# A minibinder against a bacterial XRE family regulator

The target was a bacterial transcriptional regulator of the XRE family, and the sequence used may represent just one domain of it. The binder was a helical miniprotein of 94 residues.

Target sequence: MSRPRIPVDTAKARALGETLREFRKELGLSQEEYAFRCGLDRTYVSGVERGVRNPTFQVICRFAATLDVNLESFFRQVDSRLDS

Starting binder: SMSEKELLENFIKFVERLIKYYEKVGGPGLEGAKANKERAEKALEEGLSPKDIVSAKAFLKAVKVALPKEEMTEERRELIEKMIERLEELREEQ

Predicted structure:
Amino acid sequence: MSRPRIPVDTAKARALGETLREFRKELGLSQEEYAFRCGLDRTYVSGVERGVRNPTFQVICRFAATLDVNLESFFRQVDSRLDS
Amino acid sequence: SMSEKELLENFIKFVERLIKYYEKVGGPGLEGAKANKERAEKALEEGLSPKDIVSAKAFLKAVKVALPKEEMTEERRELIEKMIERLEELREEQ
């Protein structure tokens, strides 16, 4: 588990995390079951959803693959949350 | 095609290699890999449930897109793809 170096909560990190949370909730999955399906630590997924971890692109690809969404659709939702 | 036992044994062996990889290089996948191993071991004892099928398939898809090329040998890619295909067959039988 990587150590956070700059745990900065930004508008983009929050938008990303909220997007992830909403897609997960649409599938009816707990954080634990979603982390299980992504092959990631639950506390890591929780941190991303809360906007306090900055996931790598590789991790974002894991998220999208597990949600059966393409990256365009995923980031369109992220952008929509930045506009509000 | 693989029997359920063969599928689970191959899955567990793959995940054991993945655990060793994450222990070496770090990253957020170690505990998730351990959890997937434990669930597969339980399935060997108790049978592979519909939830286990969906979850194992999702895990393999996620790992397939995430592993670097040097860890994704042709043989490993083929095994992952065969396991995904077998899991899809099992899902359809339900």
């Amino acid at each position: 588990m990587s150590r956070p170096r700059i745990p900065v909560d930004t508008a983009k990190a929050r938008a990303l995390g909220e997007t992830l949370r909403e897609f997960r909730k649409e599938l009816g999955l707990s954080q634990e079951e979603y982390a299980f399906r992504c092959g990631l630590d639950r506390t890591y997924v929780s941190g991303v959803e809360r906007g306090v971890r900055n996931p790598t692109f590789q991790v974002i690809c894991r998220f999208a693959a597990t949600l059966d969404v393409n990256l365009e659709s995923f980031f369109r939702q992220v952008d929509s949350r930045l506009d509000s | 095609s693989m029997s359920e036992k063969e599928l689970l044994e191959n899955f567990i062996k793959f995940v054991e290699r993945l655990i060793k990889y994450y222990e070496k290089v770090g990253g957020p996948g170690l505990e998730g890999a351990k959890a997937n191993k434990e669930r597969a071991e339980k399935a060997l004892e108790e049978g592979l449930s519909p939830k286990d099928i969906v979850s194992a398939k999702a895990f393999l898809k996620a790992v397939k897109v995430a592993l670097p090329k040097e860890e994704m040998t042709e043989e490993r890619r083929e095994l992952i793809e065969k396991m995904i295909e077998r899991l899809e067959e099992l899902r359809e039988e339900q």

The site comprised two stretches of the target. One included the helical residues Glu33, Phe36, Arg37 and Cys38, the loop from Gly39 to Asp41, and Tyr44 in the next helix. The other included the helical residues Gln58, Val59, Cys61, Arg62, Ala65 and Thr66, followed by Asp68 in a loop. The starting binder met this surface mainly through helices 2 and 3, with further contacts from its Tyr22 and Pro28.

All structures and outcomes described here came from computational prediction, and none from experiment. Each trial was compared with the parent, meaning the best design at that point.

## Helices 1 and 3 across the site

Trial 1 made Y22H in helix 1, where the binder's tyrosine had hydrogen-bonded to target Arg62. The variant was a keeper, predicted to bind better, and became the parent. His22 formed a hydrogen bond to the same arginine, so the contacts alone did not explain the gain. The smaller ring may have placed an acceptor more comfortably beside it.

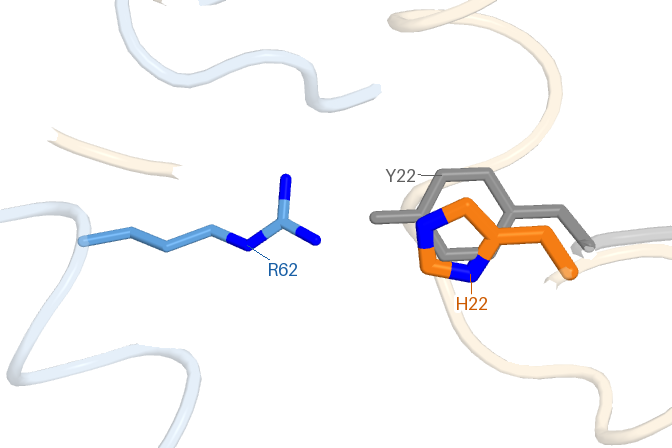
Y22H beside target Arg62, with the old side chain in gray, the new one in orange and the target in blue. The close-ups each come from a single predicted structure, whose polar contacts are dashed; a bond that most other predictions lack is treated as absent in the text.

Trial 2 made A62P in helix 3, replacing a binder alanine that rested against target Cys38 and Arg62. With this mutation, binding was likely to be far poorer, and it was discarded. The complex could no longer be modelled reliably. Proline lacks the backbone NH that a helix needs, so it probably distorted the helix carrying much of the interface.

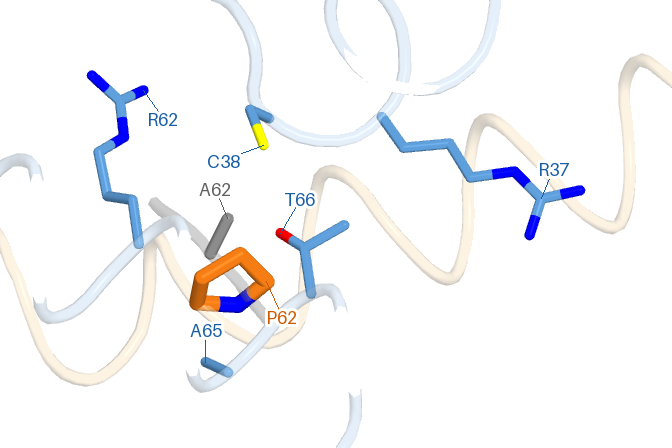
A62P among target Arg37, Cys38, Arg62, Ala65 and Thr66.

Trial 3 combined F11Y+S55N+V63I. Binder Ser55 had hydrogen-bonded to target Glu33 and lain against Phe36, binder Val63 had grazed target Arg62, and binder Phe11 had made no lasting contact. The combination was a predicted gain for binding, and all three mutations were carried forward.

Asn55 stayed against target Phe36 but hydrogen-bonded to Arg37 in place of Glu33, while neither Tyr11 nor Ile63 consistently reached the target. Binder Phe59 gained packing against target Arg37 and Cys38, as did binder Lys61 against target Ala65. Binder Glu31 and Lys51 lost packing against target Asp41 and Glu33, respectively. The longer amide may have helped seat helix 3, but no mutation was tested alone, so none could be given the credit.

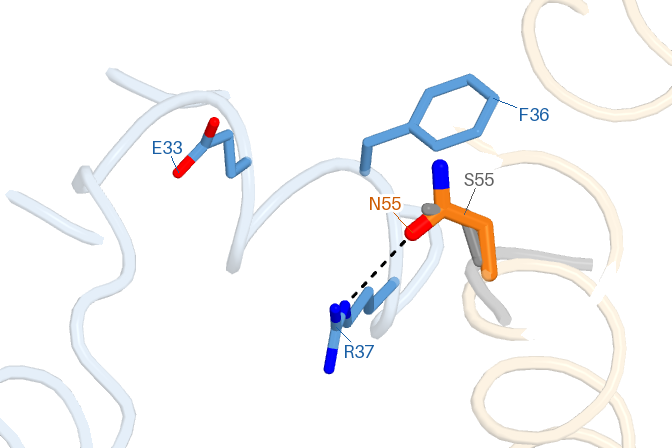
S55N with target Glu33, Phe36 and Arg37.

Trial 4 made A66L at the end of helix 3, where the binder's alanine sat against target Arg62. The prediction was a severe impairment, and the parent stayed. No dependable bound arrangement emerged, leaving no contacts to inspect. A branched leucine plausibly needed more room than this close approach allowed.

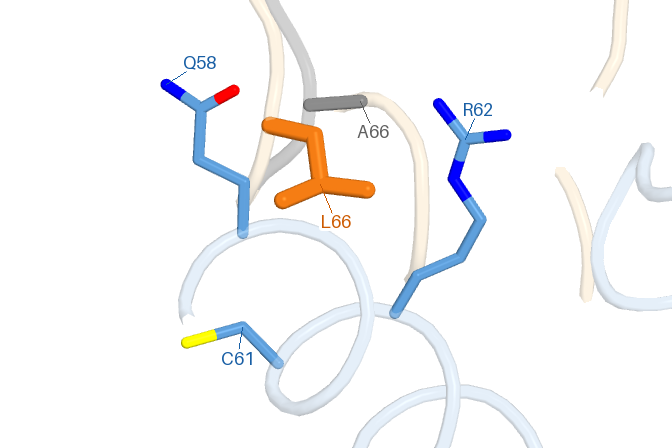
A66L with target Gln58, Cys61 and Arg62.

## Around target Phe36, Arg37 and Asp41

Trial 5 made V54D in helix 3, at a binder valine that only brushed target Arg37. The binder with V54D was predicted to underperform the parent by a wide margin and was set aside. Asp54 also just brushed the arginine and formed no salt bridge. The packing that binder Phe59 and Lys61 had gained in trial 3 disappeared. Aspartate is a poor helix former and costly to shield from water, so it may have unsettled helix 3.

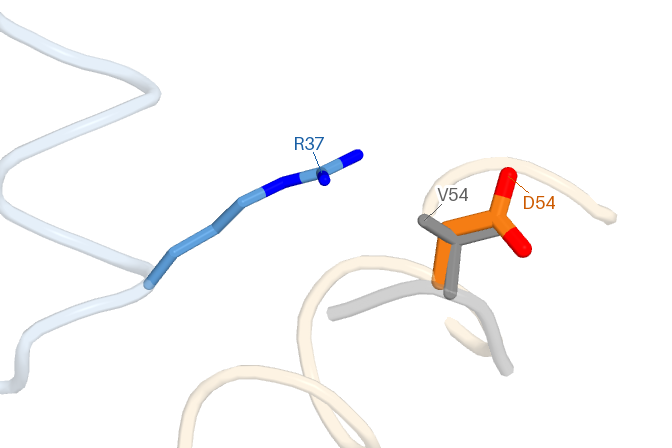
V54D near target Arg37.

Trial 6 made A35M in helix 2, where the binder's alanine had made light contact with target Phe36. This variant was dropped, with far worse predicted binding. Met35 did lie against the aromatic ring, and binder Ala66 gained contact with target Gln58, but the trial 3 packing of binder Phe59 and Lys61 was again lost. The longer side chain may have acted as a wedge, improving a local contact while shifting the rest of the binder.

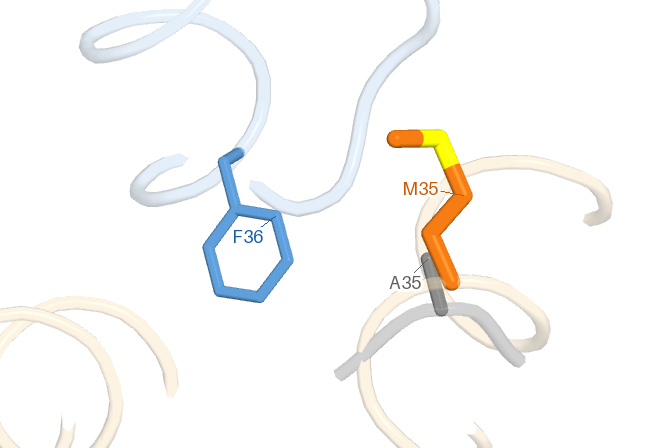
A35M beside target Phe36.

Trial 7 made E31N in helix 2, at a binder glutamate on the fringe of target Asp41. With asparagine there, binding was likely to be poorer, so the glutamate stayed. Asn31 was just as marginal a contact, and the same packing by binder Phe59 and Lys61 went missing. The local contacts offered no explanation. Removing a negative charge near an aspartate might have seemed helpful, but asparagine's weaker preference for helices perhaps mattered more.

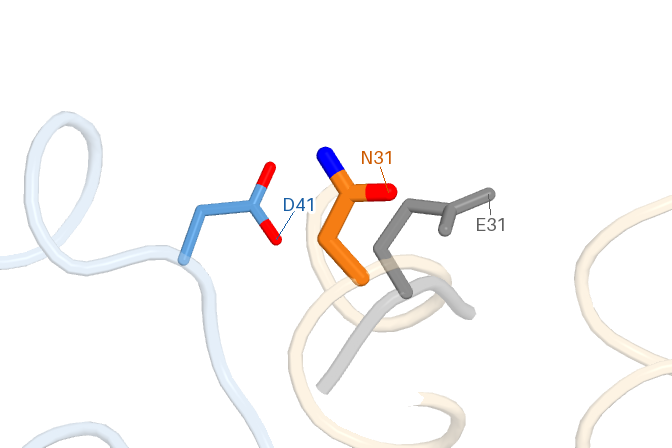
E31N near target Asp41.

## Along the target helix from Gln58 to Thr66

Trial 8 made H22W, replacing the binder histidine that hydrogen-bonded to target Arg62. H22W was a large loss for predicted binding and was not kept. Trp22 only skimmed the arginine, without the hydrogen bond. Binder Pro28 gained a backbone hydrogen bond with target Asp41, while binder Phe59 and Lys61 lost their trial 3 packing. Tyrosine and histidine can both accept a hydrogen bond from arginine, whereas the bulkier tryptophan has no comparable acceptor, which probably accounted for the difference.

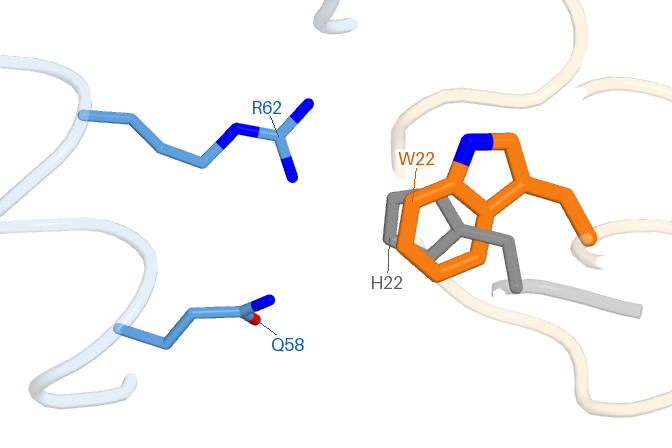
H22W with target Gln58 and Arg62.

Trial 9 made A58D in helix 3, where the binder's methyl group lay against target Arg37. The computed verdict was a probable impairment, and a large one, so alanine was retained. Yet Asp58 formed a salt bridge with target Arg37 and pressed against both it and Thr66, and binder Val54 also closed onto that arginine. These added contacts did not explain the result. The cost of stripping water from a carboxylate in a tight space may have exceeded what the salt bridge returned.

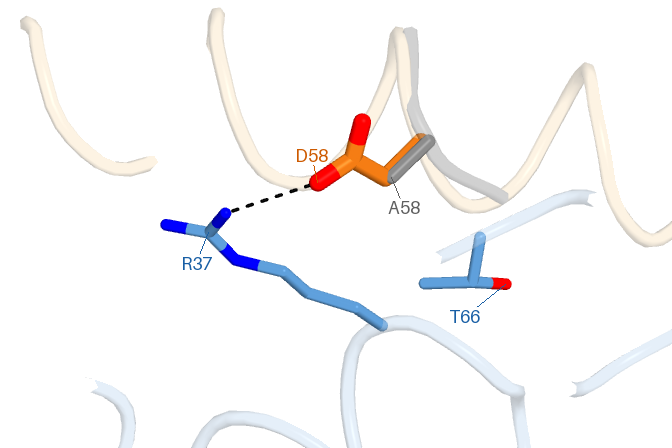
A58D with target Arg37 and Thr66.

Trial 10 made V65K in helix 3. The binder's valine had nestled against target Cys61 and Arg62, with a backbone hydrogen bond to Gln58. The binder with V65K fell far short of the parent in predicted binding and was rejected. Lys65 made only glancing contact with target Cys61 and Ala65. Binder Phe59 lost its packing against target Arg37, as did binder Lys61 against target Ala65. A compact hydrophobic group apparently suited this patch better than a flexible, positive one close to an arginine.

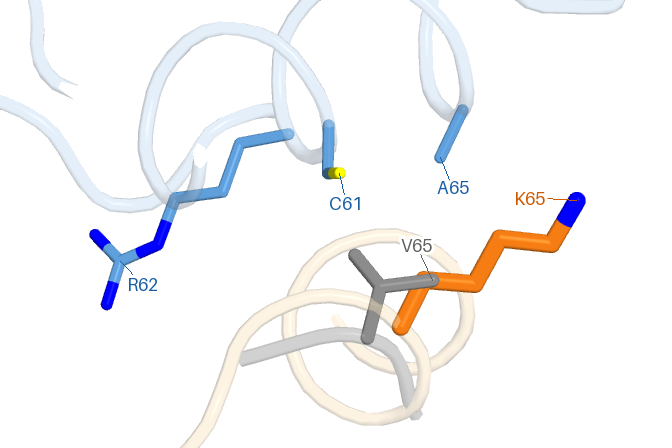
V65K with target Cys61, Arg62 and Ala65.

## Behind the interface and along its Glu33 edge

Trial 11 made L7I in helix 1, at a binder leucine with no persistent target contact. The L7I variant was a keeper, with better predicted binding, and became the new parent. Ile7 did not engage the target either, so the contacts gave no reason for the gain. A subtle change in the binder's own helix packing was one possibility.

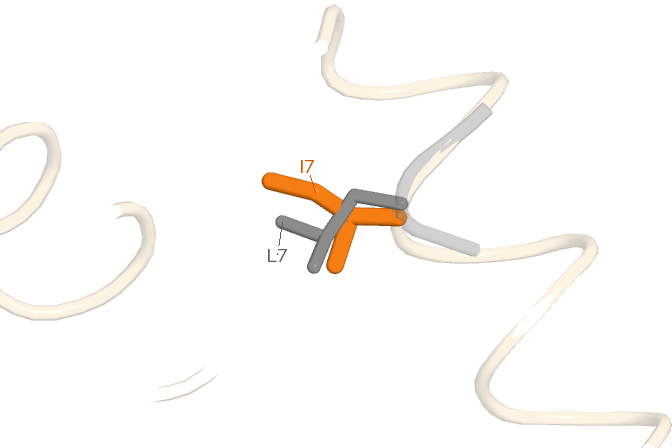
L7I, with no target residue near enough to be drawn.

Trial 12 made R39Q in helix 2, where the binder's arginine leaned on target Phe36. With this mutation, binding was likely to be comparable, and the parent was left unchanged. Gln39 leaned on the same ring. This suggested that the contact relied on the aliphatic stem common to both side chains more than on charge.

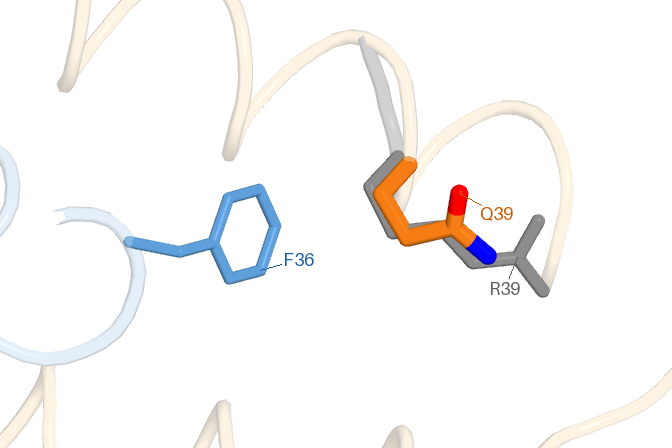
R39Q beside target Phe36.

Trial 13 made K51Q in helix 3, at a binder lysine that formed a salt bridge with target Glu33. K51Q was predicted to be binding-neutral and was not adopted. Gln51 gave up the salt bridge and had only a faint contact with target Arg37. The ion pair probably contributed little, as is common at interface edges where water competes for both charges.

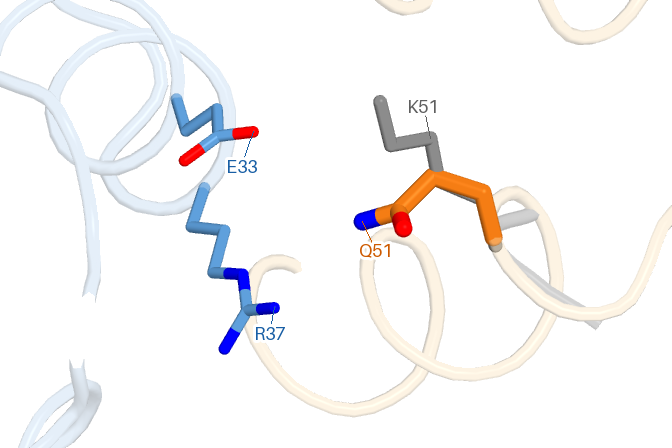
K51Q with target Glu33 and Arg37.

## The end of helix 3 and its loop, near target Gln58

Trial 14 made L67P in the loop after helix 3, where the binder's leucine had no regular contact with the target. The modelled effect was a major impairment, and the mutation was dropped. Pro67 also stayed clear of the target, but distant contacts changed. Binder His22 lost its hydrogen bond to target Arg62, and binder Phe59 lost its packing against target Arg37 and Cys38. Meanwhile, binder Pro28 and Glu31 gained backbone hydrogen bonds with target Asp41. Proline's restricted backbone may have reshaped the loop and tipped the binder toward that side of the site.

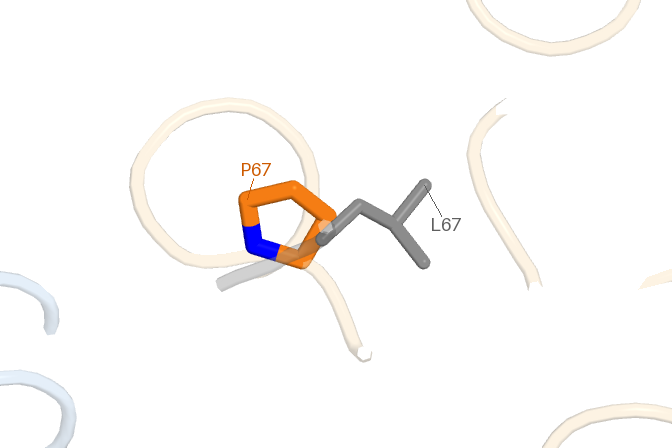
L67P, with no target residue close enough to appear.

Trial 15 combined E4K+L67M+E81K, in helix 1, the same loop and helix 4, respectively. None of the original binder residues had held a contact with the target. The triple mutant matched the parent in predicted binding and was not carried forward. Met67 just reached target Gln58, and neither lysine engaged the target. Methionine probably preserved a loop shape that proline could not, although offsetting effects among the three mutations could not be excluded.

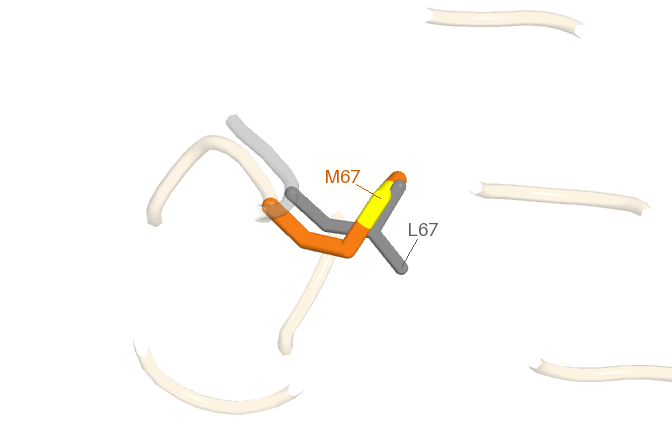
L67M, with no target residue within drawing distance.

Trial 16 made A66F. In this parent, the binder's alanine lay against target Arg62 and made a backbone hydrogen bond to Gln58. The A66F variant was dropped, as it was expected to bind far worse. Phe66 kept both contacts and added packing against target Gln58, and binder Gly32 gained a backbone hydrogen bond to target Asp41. However, binder Phe59, Lys61 and Val65 lost packing against target Arg37, Ala65 and Arg62, respectively. Taken with A66L, this suggested that bulk here pried helix 3 away from the target.

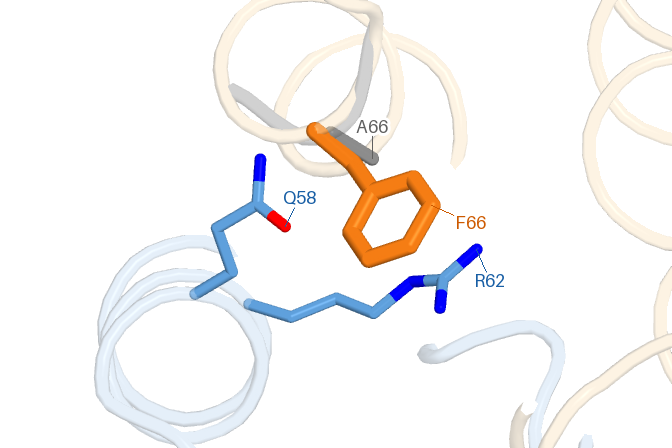
A66F with target Gln58 and Arg62.

## The whole interface

The best design overall came from trial 11 and carried L7I+F11Y+Y22H+S55N+V63I. It was predicted to bind far better than the starting binder, and its interface was modelled with confidence.

Final binder: SMSEKEILENYIKFVERLIKYHEKVGGPGLEGAKANKERAEKALEEGLSPKDIVNAKAFLKAIKVALPKEEMTEERRELIEKMIERLEELREEQ

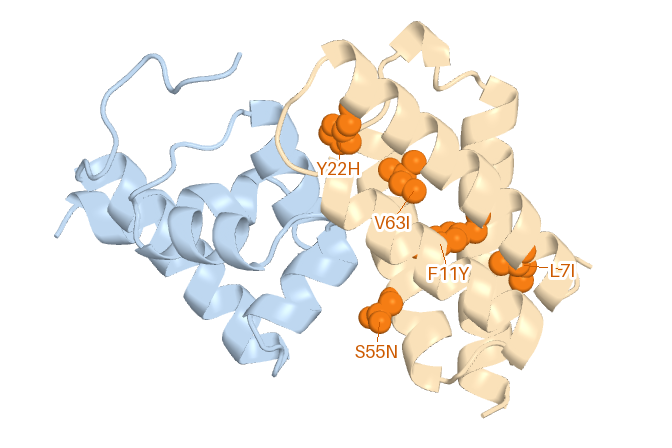
The final complex, with the target in pale blue, the binder in pale orange and side chains that differ from the start as orange spheres.

The predictions favored an intact helix 3 lying close across target Arg37 and Arg62, with small alanines at binder positions 58, 62 and 66 and hydrophobic valines at 54 and 65. Packing by binder Phe59 against target Arg37 and Cys38, and by binder Lys61 against target Ala65, accompanied that fit and was eroded in most losing variants. Binder position 22 favored a hydrogen-bond acceptor for target Arg62, with histidine the best of those tried. Beside target Phe36, the binder did best with a small Ala35 and, as part of a combination, Asn55. Binder Pro28 and Asn36 also supplied contacts but were never varied, while positions 39 and 51 tolerated glutamine.

The predictions disfavored proline at binder positions 62 and 67, added bulk at 35 and 66, tryptophan at 22, asparagine at 31, aspartate at 54 and 58, and lysine at 65. A new local contact, even a salt bridge, appeared to be worth less than a close fit along the whole of helix 3.